Designing a nanobody against a DUF3768 domain-containing protein

The target is a DUF3768 domain-containing protein from Alphaproteobacteria: MSPRLTIAELNDNFRKAFAPGTVVATRGVMALPEKVRERIVRKVRSFDDFTPDNDPHGEHDFGMIRDPDAGNIFWKIDYYDLDCEMGSPDPSDAAVTRRVLTIMLASEY

The starting nanobody, numbered sequentially along its chain, is: DVQLVESGGGLVQPGGSLRLSCAASGRSISTISMGWFRQAPGKEREFIGAIYRSDDRIYYALSEKGRFTISRDNSKNTLYLQMNSLRPEDTAVYYCAAGGRRPLPQTNQADYWGQGTLVTVSS

Backbone model:
């Protein structure tokens, strides 16, 4: 096993690879033209604009992307226990955490 | 307890459309999360999409490429899956699932499952 990663590193790895974990999108994102949706997905994978104002806890678990065709897009990572019944007992421990990344239009938030 | 009964499966030609229904009983579907999964022969069960009770919004697996639409009718206590532009690779048993506290993207998150309805897409 590699050295223990921080929450931000686990979130960055998941966001970039879409694994391990589950990625979902809202109806509005799925209704976009395929090329626009693909562009948004690329922007989510490459997102690195974390600042103290938009990421005050340093977890890299939320961001906003602007798209000329789709407008503002939010993405968010949530942490659950392995049964997805409650929040994770320790988000820094991948062995007890299931991550879900959600991509949504800002208007759907 | 919630009971779920899927219907609407069958044989359909490539490019066709099919609407699946999941009739729920025992509890109002407006108070629970519900979703659709499928399992193709020899494959693991795959998440399609769900409606979450917490925000009443519909979420889809990115792999579905926008051909499927989930909706519900609270007056009939029924969840629907509209499938368009069907392809042979959509052949699978389709399952309705309910329960769980947060999104239903994984099979172990559902408390209740229907029996499944077979969809075969064949030319």
């Amino acid at each position: 096993m590699s050295p223990r990663l921080t929450i931000a590193e686990l979130n960055d790895n998941f966001r970039k690879a879409f694994a391990p974990g589950t990625v979902v999108a809202t109806r509005g994102v799925m209704a976009l033209p395929e090329k626009v949706r693909e562009r948004i997905v690329r922007k989510v994978r490459s997102f690195d604009d974390f600042t103290p104002d938009n990421d005050p806890h340093g977890e890299h678990d939320f961001g906003m992307i602007r798209d000329p065709d789709a407008g503002n897009i939010f993405w968010k990572i949530d942490y659950y226990d392995l049964d997805c019944e409650m929040g994770s007992p320790d988000p820094s421990d991948a062995a007890v955490t299931r991550r879900v990344l959600t991509i949504m239009l800002a208007s759907e938030y | 307890d919630v009971q779920l009964v899927e219907s609407g499966g069958g044989l359909v030609q490539p490019g066709g459309s099919l609407r699946l229904s999941c009739a729920a009983s025992g509890r109002s579907i407006s108070t629970i999360s519900m979703g659709w999964f499928r399992q193709a022969p020899g494959k693991e069960r795959e998440f399609i999409g769900a409606i979450y009770r917490s925000d009443d919004r519909i979420y889809y697996a990115l792999s579905e490429k926008g051909r499927f639409t989930i909706s519900r009718d609270n007056s009939k206590n029924t969840l629907y899956l509209q499938m368009n532009s069907l392809r042979p690779e959509d052949t699978a048993v389709y399952y309705c699932a309910a329960g769980g506290r947060r999104p239903l993207p994984q099979t172990n998150q559902a408390d209740y499952w229907g029996q499944g309805t077979l969809v075969t897409v064949s030319s």

All structures and binding outcomes here are computed predictions, not measurements.

Trial 1 mutates the binder's tyrosine 59 to asparagine in CDR2 and arginine 102 to glycine in CDR3. The variant is predicted to engage the target about as strongly as the starting design, which remains the running best. Tyr59 lies against the target's Val24, Thr26 and Thr102, whereas the smaller asparagine reaches only Val24. Gly102 gains a backbone hydrogen bond with target Cys84, so a loss and a gain may cancel.

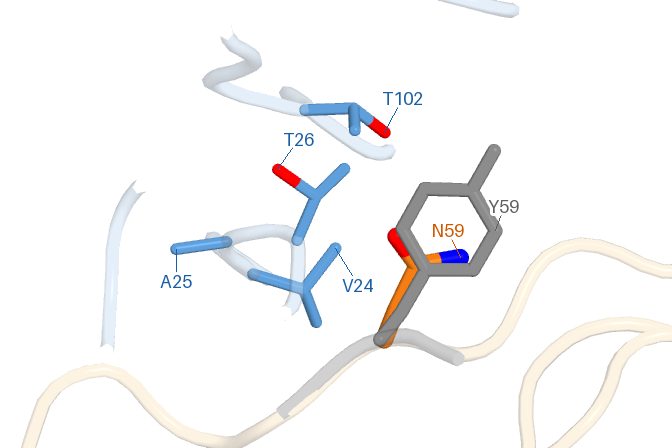
Tyrosine 59 to asparagine near target Val24, Thr26 and Thr102, with the old side chain gray, the new one orange and target residues blue. Dashes in these pictures mark polar contacts in a single prediction; a bond that most other predictions lack is treated as absent in the text.

Trial 2 changes isoleucine 58 to lysine in CDR2 and glutamine 109 to methionine in CDR3. As modelled, this variant seems to bind less strongly than the running best. Ile58 originally shares a backbone hydrogen bond with target Arg27, and Gln109 rests on target Cys84. The variant cannot be placed reliably, so contacts do not explain the decline.

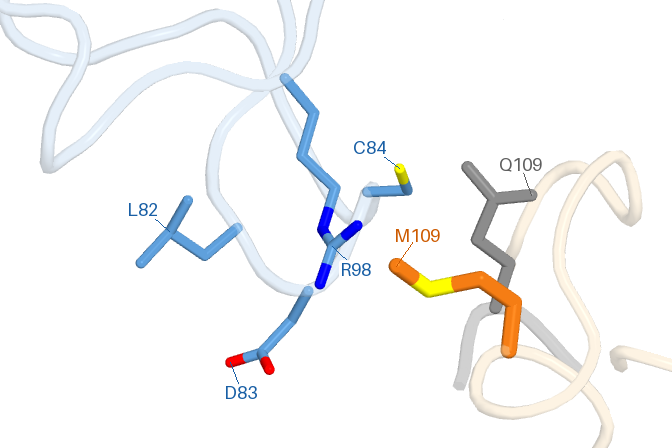
Glutamine 109 to methionine near target Asp83, Cys84 and Arg98.

Trial 3 changes arginine 57 to lysine in CDR2, with asparagine 108 to serine and glutamine 109 to leucine in CDR3. Once these mutations are made, the binder is predicted to bind more tightly, and it becomes the running best. Lys57 preserves a hydrogen bond to the backbone of target Glu108, and Ser108 gives up only glancing contacts. Leu109 sits against target Asp83, where glutamine lay on Cys84. No single mutation can be credited.

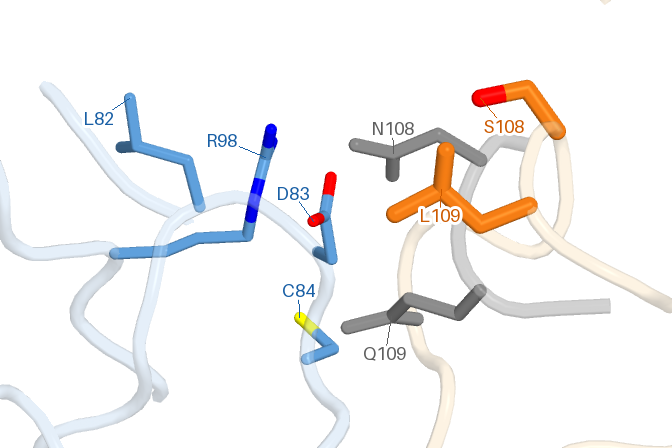
Glutamine 109 to leucine and asparagine 108 to serine near target Leu82, Asp83, Cys84 and Arg98.

Trial 4 changes tyrosine 59 to aspartate and, in CDR3, arginine 101 to tyrosine. The variant is predicted to engage the target far less strongly than the running best. No dependable bound structure emerges. Arg101 only brushes target Glu85 beforehand, so a plausible, unproven cause is the exchange of an aromatic ring for a short, charged group beside target Val24.

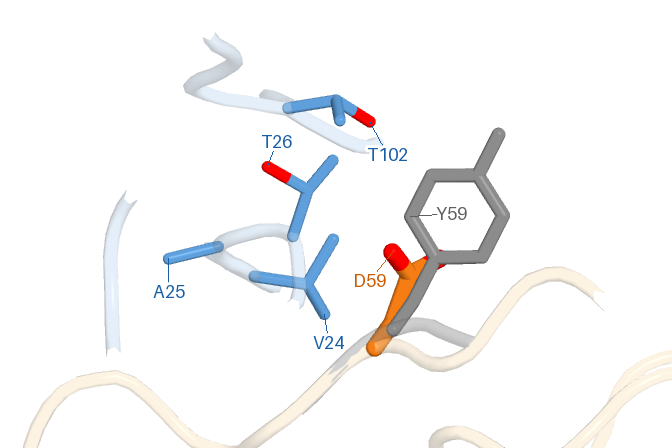
Tyrosine 59 to aspartate near target Val24, Thr26 and Thr102.

Trial 5 changes tyrosine 59 to lysine and, in CDR3, leucine 104 to aspartate. The prediction suggests that this variant binds less strongly than the running best. Asp104 forms a salt bridge with target Arg98 where leucine had no lasting contact, but Lys59 misses target Thr26. The binder's framework residue Leu62 also loses its backbone bond with target Val23 and its contact with Val41. New charge pairing apparently fails to repay these losses.

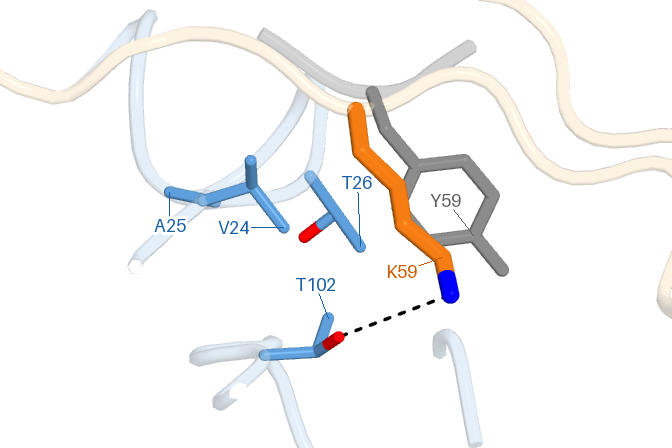
Tyrosine 59 to lysine near target Val24, Thr26 and Thr102.

Trial 6 changes isoleucine 58 to alanine and, in CDR3, proline 103 to isoleucine. With both in place, the binder is expected to bind far more tightly, and it becomes the running best. Position 58 only grazes the target either way. Ile103 keeps proline's contact with target Tyr80 and adds Cys84, while the binder's Arg101 settles against target Asp83 and Glu85. A better nonpolar fit at 103 is a reasonable inference, although Ala58 may contribute.

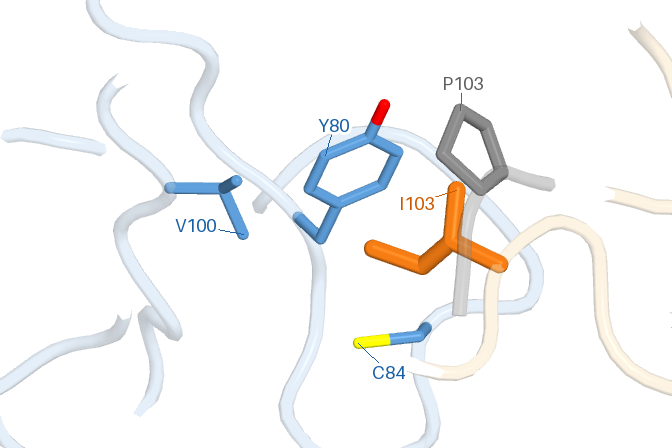
Proline 103 to isoleucine near target Tyr80, Cys84 and Val100.

Trial 7 changes aspartate 55 to asparagine and alanine 58 to isoleucine in CDR2, with proline 105 to arginine in CDR3. The variant is computed to engage the target far less strongly than the running best. Position 55 stays clear of the target, 58 still skims it, and 105 still meets target Thr22. The cost may be indirect: the binder's Arg102 loses its backbone bond with target Cys84, and Arg101 stops resting on target Glu85.

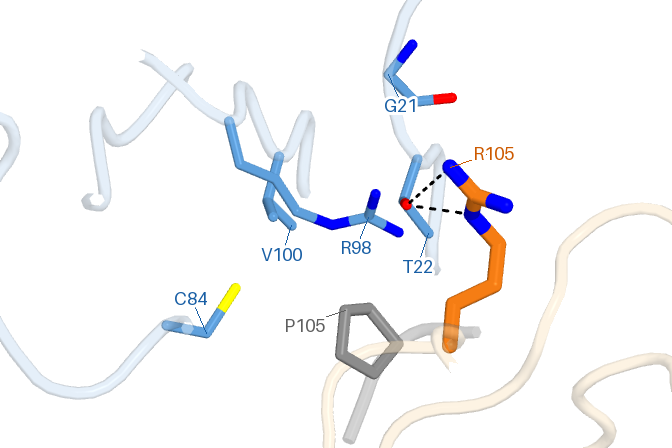
Proline 105 to arginine near target Thr22, Cys84 and Arg98.

Trial 8 changes lysine 57 to threonine and isoleucine 103 to tyrosine. As modelled, this variant seems to bind far less strongly than the running best. Thr57 loses the bond to the backbone of target Glu108, probably because it is too short. Tyr103 retains target Cys84 but loses Tyr80, and the binder's Gln106 no longer hydrogen bonds to target Thr22. Either mutation could be responsible.

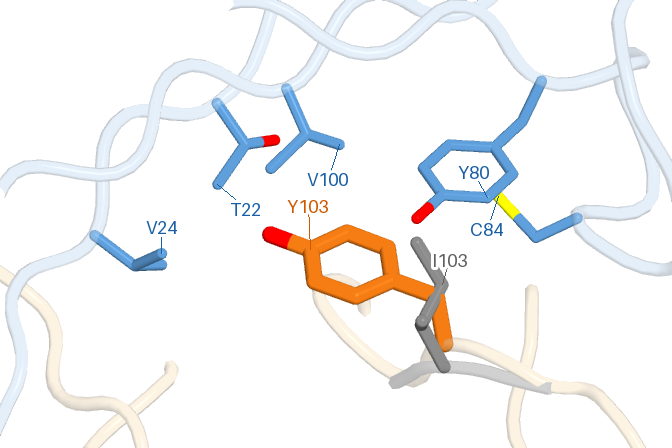
Isoleucine 103 to tyrosine near target Thr22, Tyr80 and Cys84.

Trial 9 changes arginine 101 to histidine, arginine 102 to lysine and isoleucine 103 to phenylalanine. Once these are introduced, the binder is predicted to bind more loosely than the running best. Lys102 keeps the backbone bond with target Cys84, and Phe103 spreads onto target Thr22, Val24 and Val100. However, the mostly neutral His101 offers target Glu85 a hydrogen bond in place of a salt bridge. Broader contact need not improve a design.

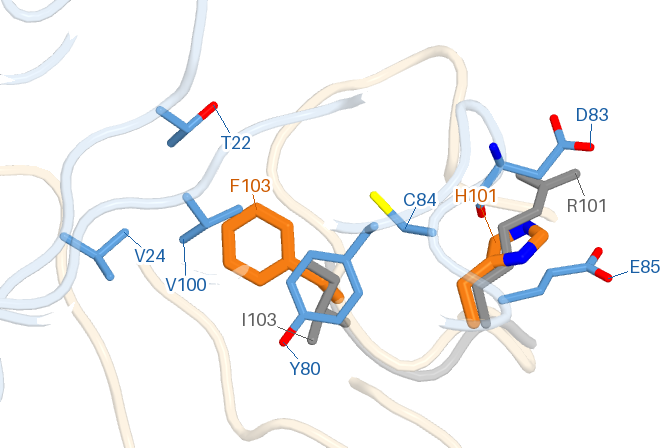
Isoleucine 103 to phenylalanine and arginine 101 to histidine near target Tyr80, Asp83, Cys84 and Glu85.

Trial 10 changes tyrosine 52 to serine in CDR2 and arginine 102 to lysine. The variant is predicted to engage the target less strongly than the running best. Ser52 loses tyrosine's faint contact with target Val24 and Val100. Lys102 keeps the backbone bond with target Cys84 but leans on Tyr80 instead of Glu85, and the binder's Gln106 loses its bond to target Thr22. These shifts identify no clear cause.

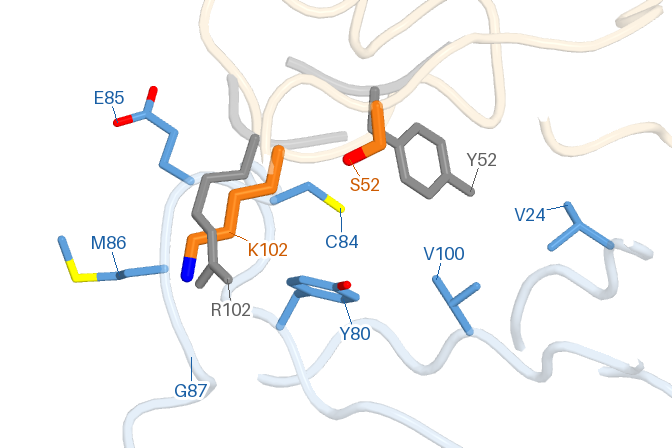
Arginine 102 to lysine and tyrosine 52 to serine near target Val24, Tyr80, Glu85 and Val100.

Trial 11 changes proline 105 to glutamine and glutamine 106 to tryptophan, both in CDR3. The prediction suggests that this variant binds about as strongly as the running best, which is retained. Gln105 extends from target Thr22 to Val24 and Val100. Trp106 gives up hydrogen bonds to target Thr22 and Arg98 but covers both, along with Gly21 and Val100. The added packing may offset the lost bonds.

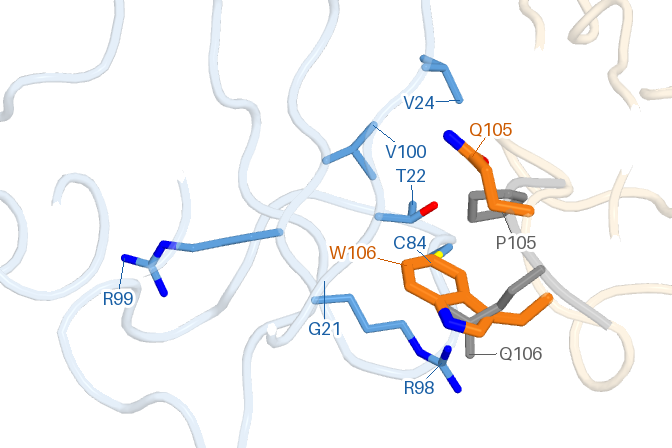
Glutamine 106 to tryptophan and proline 105 to glutamine near target Thr22, Val24, Arg98 and Val100.

Trial 12 changes arginine 101 to leucine and isoleucine 103 to leucine. With both in place, the binder is expected to bind more loosely than the running best. Leu101 cannot reproduce arginine's salt bridge with target Glu85 or its hydrogen bond to the Asp83 backbone. Leu103 loses steady contact with target Tyr80 and Cys84, hinting that shape matters here as well as hydrophobicity.

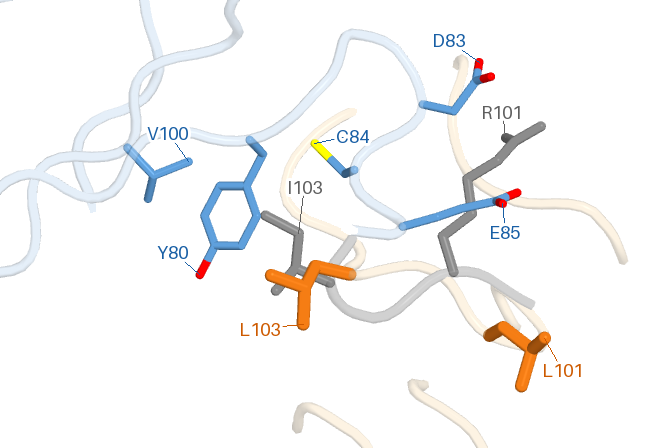
Arginine 101 to leucine and isoleucine 103 to leucine near target Tyr80, Asp83, Cys84 and Glu85.

Trial 13 changes lysine 57 to arginine, arginine 102 to leucine and isoleucine 103 to phenylalanine. The variant is computed to engage the target far less strongly than the running best. Arg57 still bonds to target Glu108, but CDR3 rearranges. Leu102 leaves target Cys84 and Glu85, while Phe103 moves from target Tyr80 and Cys84 to Thr22, Val24 and Val100. This displacement probably accounts for the decline.

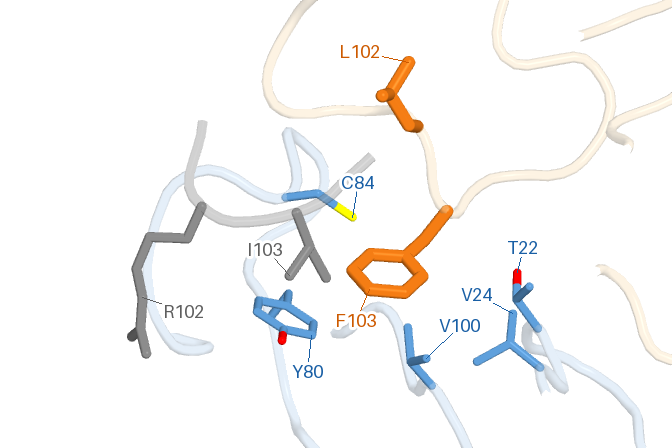
Isoleucine 103 to phenylalanine and arginine 102 to leucine near target Thr22, Val24, Tyr80 and Cys84, with the old binder superposed on the new pose.

Trial 14 changes serine 28 to proline in CDR1 and proline 105 to arginine. As modelled, this variant seems to bind far less strongly than the running best. Position 28 has no lasting target contact in either form. Arg105 adds a hydrogen bond to target Thr22 but brings its positive charge close to target Arg98. Repulsion may contribute, although that close approach is not seen in trial 7, so a general disturbance of the loop is also possible.

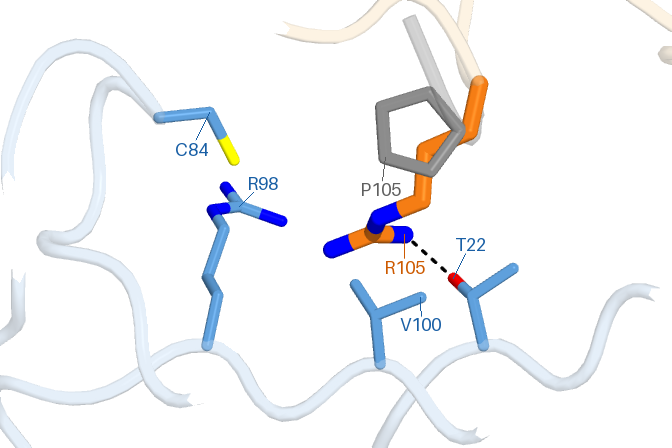
Proline 105 to arginine near target Thr22, Arg98 and Val100.

Trial 15 changes tyrosine 59 to tryptophan and glutamine 106 to aspartate. Once these mutations are made, the binder is predicted to bind more loosely than the running best. Trp59 touches the same target residues as tyrosine. Asp106 trades hydrogen bonds with target Thr22 and Arg98, and packing against the latter, for a salt bridge with Arg98. The contacts leave open which mutation is costly.

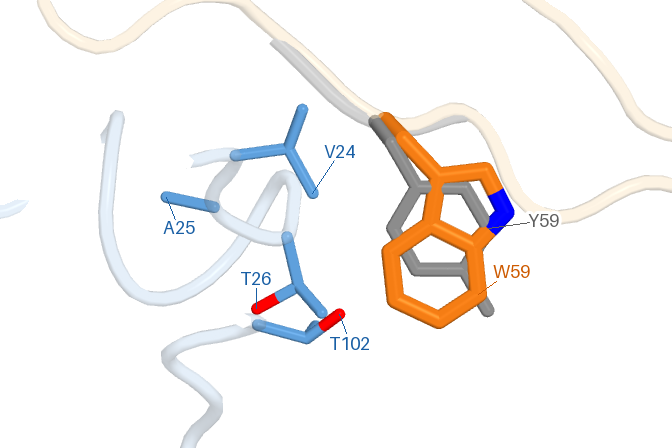
Tyrosine 59 to tryptophan near target Val24, Thr26 and Thr102.

Trial 16 changes tyrosine 59 to arginine, arginine 101 to isoleucine and leucine 109 to histidine. The variant is predicted to engage the target far less strongly than the running best. Arg59 retains only target Val24, and Ile101 forfeits the salt bridge with target Glu85. His109 bonds to the backbone of target Leu82 but leaves Asp83 and Arg98. The binder's Arg102 also loses its backbone bond with target Cys84, so several losses probably add up.

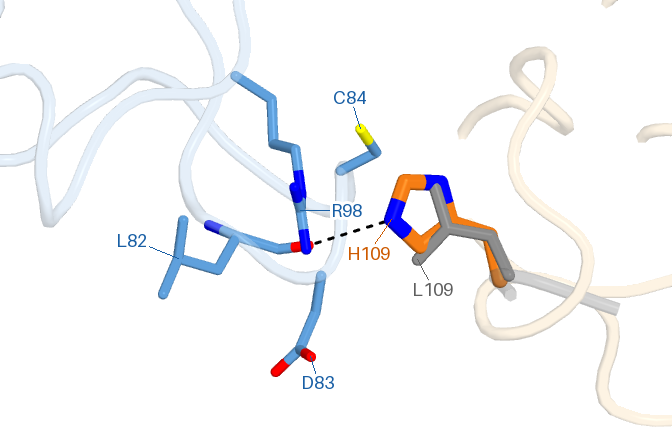
Leucine 109 to histidine near target Leu82, Asp83, Cys84 and Arg98.

Trial 17 changes arginine 101 to lysine, arginine 102 to lysine and leucine 109 to aspartate. The prediction suggests that this variant binds about as strongly as the running best, which is retained. Lys101 loses the salt bridge with target Glu85 and approaches the positively charged target Arg98. Asp109 exchanges leucine's packing for a salt bridge with that arginine, which may compensate. Lys102 preserves the contacts with target Cys84 and Glu85.

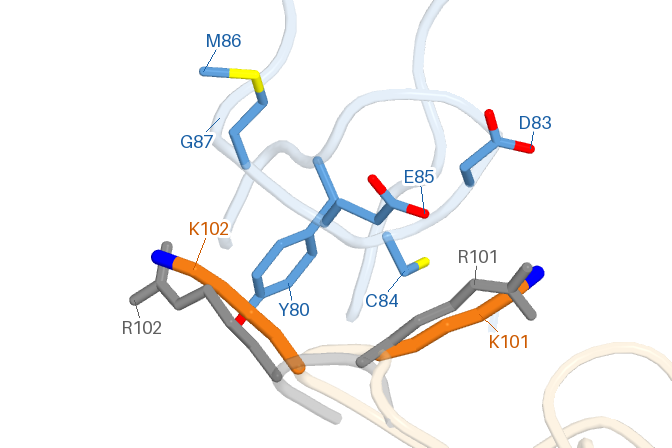
Arginine 102 to lysine and arginine 101 to lysine near target Asp83, Cys84 and Glu85.

Trial 18 changes proline 105 to tyrosine and leucine 109 to histidine. With both in place, the binder is expected to bind far more loosely than the running best. Tyr105 reaches beyond target Thr22 to Val24, Cys84 and Val100, while His109 keeps only target Cys84. The backbone bond with Cys84 passes from the binder's Arg102 to Ile103, suggesting that the loop slips out of its favorable alignment.

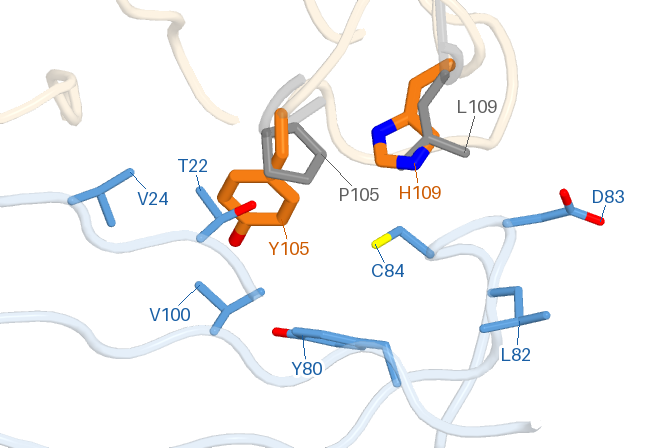
Proline 105 to tyrosine and leucine 109 to histidine near target Thr22, Val24, Cys84 and Val100.

Trial 19 changes arginine 102 to leucine and proline 105 to threonine. The variant is predicted to engage the target more strongly than the running best, and takes its place. Leu102 keeps the backbone bond with target Cys84 and the contact with Glu85, and adds Tyr80 and Met86. Thr105 rests on target Thr22 as proline did. Leucine's wider packing may explain the gain, though threonine could share the credit. The same leucine disengages in trial 13, beside Phe103, so its fit appears to depend on its neighbors.

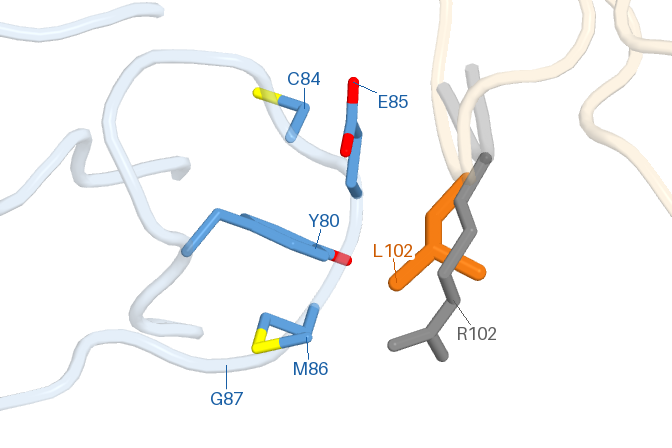
Arginine 102 to leucine near target Tyr80, Cys84, Glu85 and Met86.

The design from trial 19 is the overall best and is predicted to bind far more strongly than the start. It carries Lys57, Ser108 and Leu109 from trial 3, Ala58 and Ile103 from trial 6, and Leu102 and Thr105 from trial 19.

Its sequence is: DVQLVESGGGLVQPGGSLRLSCAASGRSISTISMGWFRQAPGKEREFIGAIYRSDDKAYYALSEKGRFTISRDNSKNTLYLQMNSLRPEDTAVYYCAAGGRLILTQTSLADYWGQGTLVTVSS

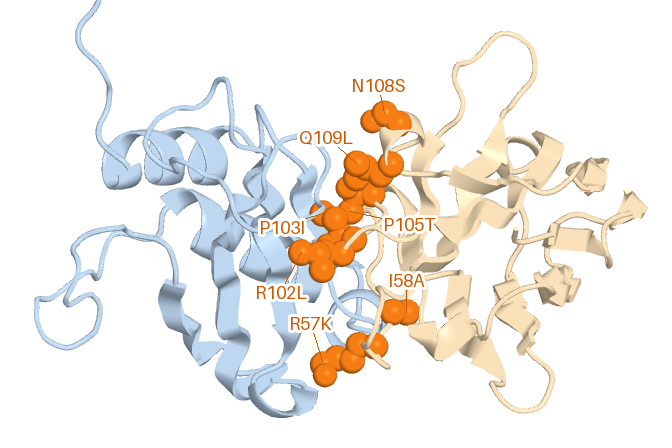
The whole final complex, with the target pale blue, the binder pale orange and side chains that differ from the start as orange spheres.

The predictions favor a binder that holds two regions of this target. CDR2 and the adjoining framework cover the target stretch from Val23 to Arg27. There the binder's Tyr59 supplies an aromatic surface, Tyr60 pairs its backbone with target Ala25, and Leu62 meets target Phe18 and Val23. No variant replacing Tyr59 comes out ahead. At binder position 57, a long hydrogen bond donor, lysine or arginine, reaches the backbone of target Glu108.

CDR3 holds the target stretch from Tyr80 to Met86. Here the predictions favor arginine at binder position 101, facing the acidic Asp83 and Glu85, and aliphatic side chains nearby: leucine at 102, isoleucine at 103 and leucine at 109. Threonine or proline suits position 105, and Gln106 hydrogen bonds to target Arg98, while its bond to target Thr22 appears dispensable.

The predictions disfavor charged residues at binder position 59, aromatic rings at 103, arginine or tyrosine at 105, histidine at 109 and loss of the positive charge at 101, although each of these preferences is inferred from combined mutations. They especially favor keeping the backbone hydrogen bond between binder position 102 and target Cys84, since the variants that lose it are all predicted to bind far more weakly, even when they gain contacts elsewhere.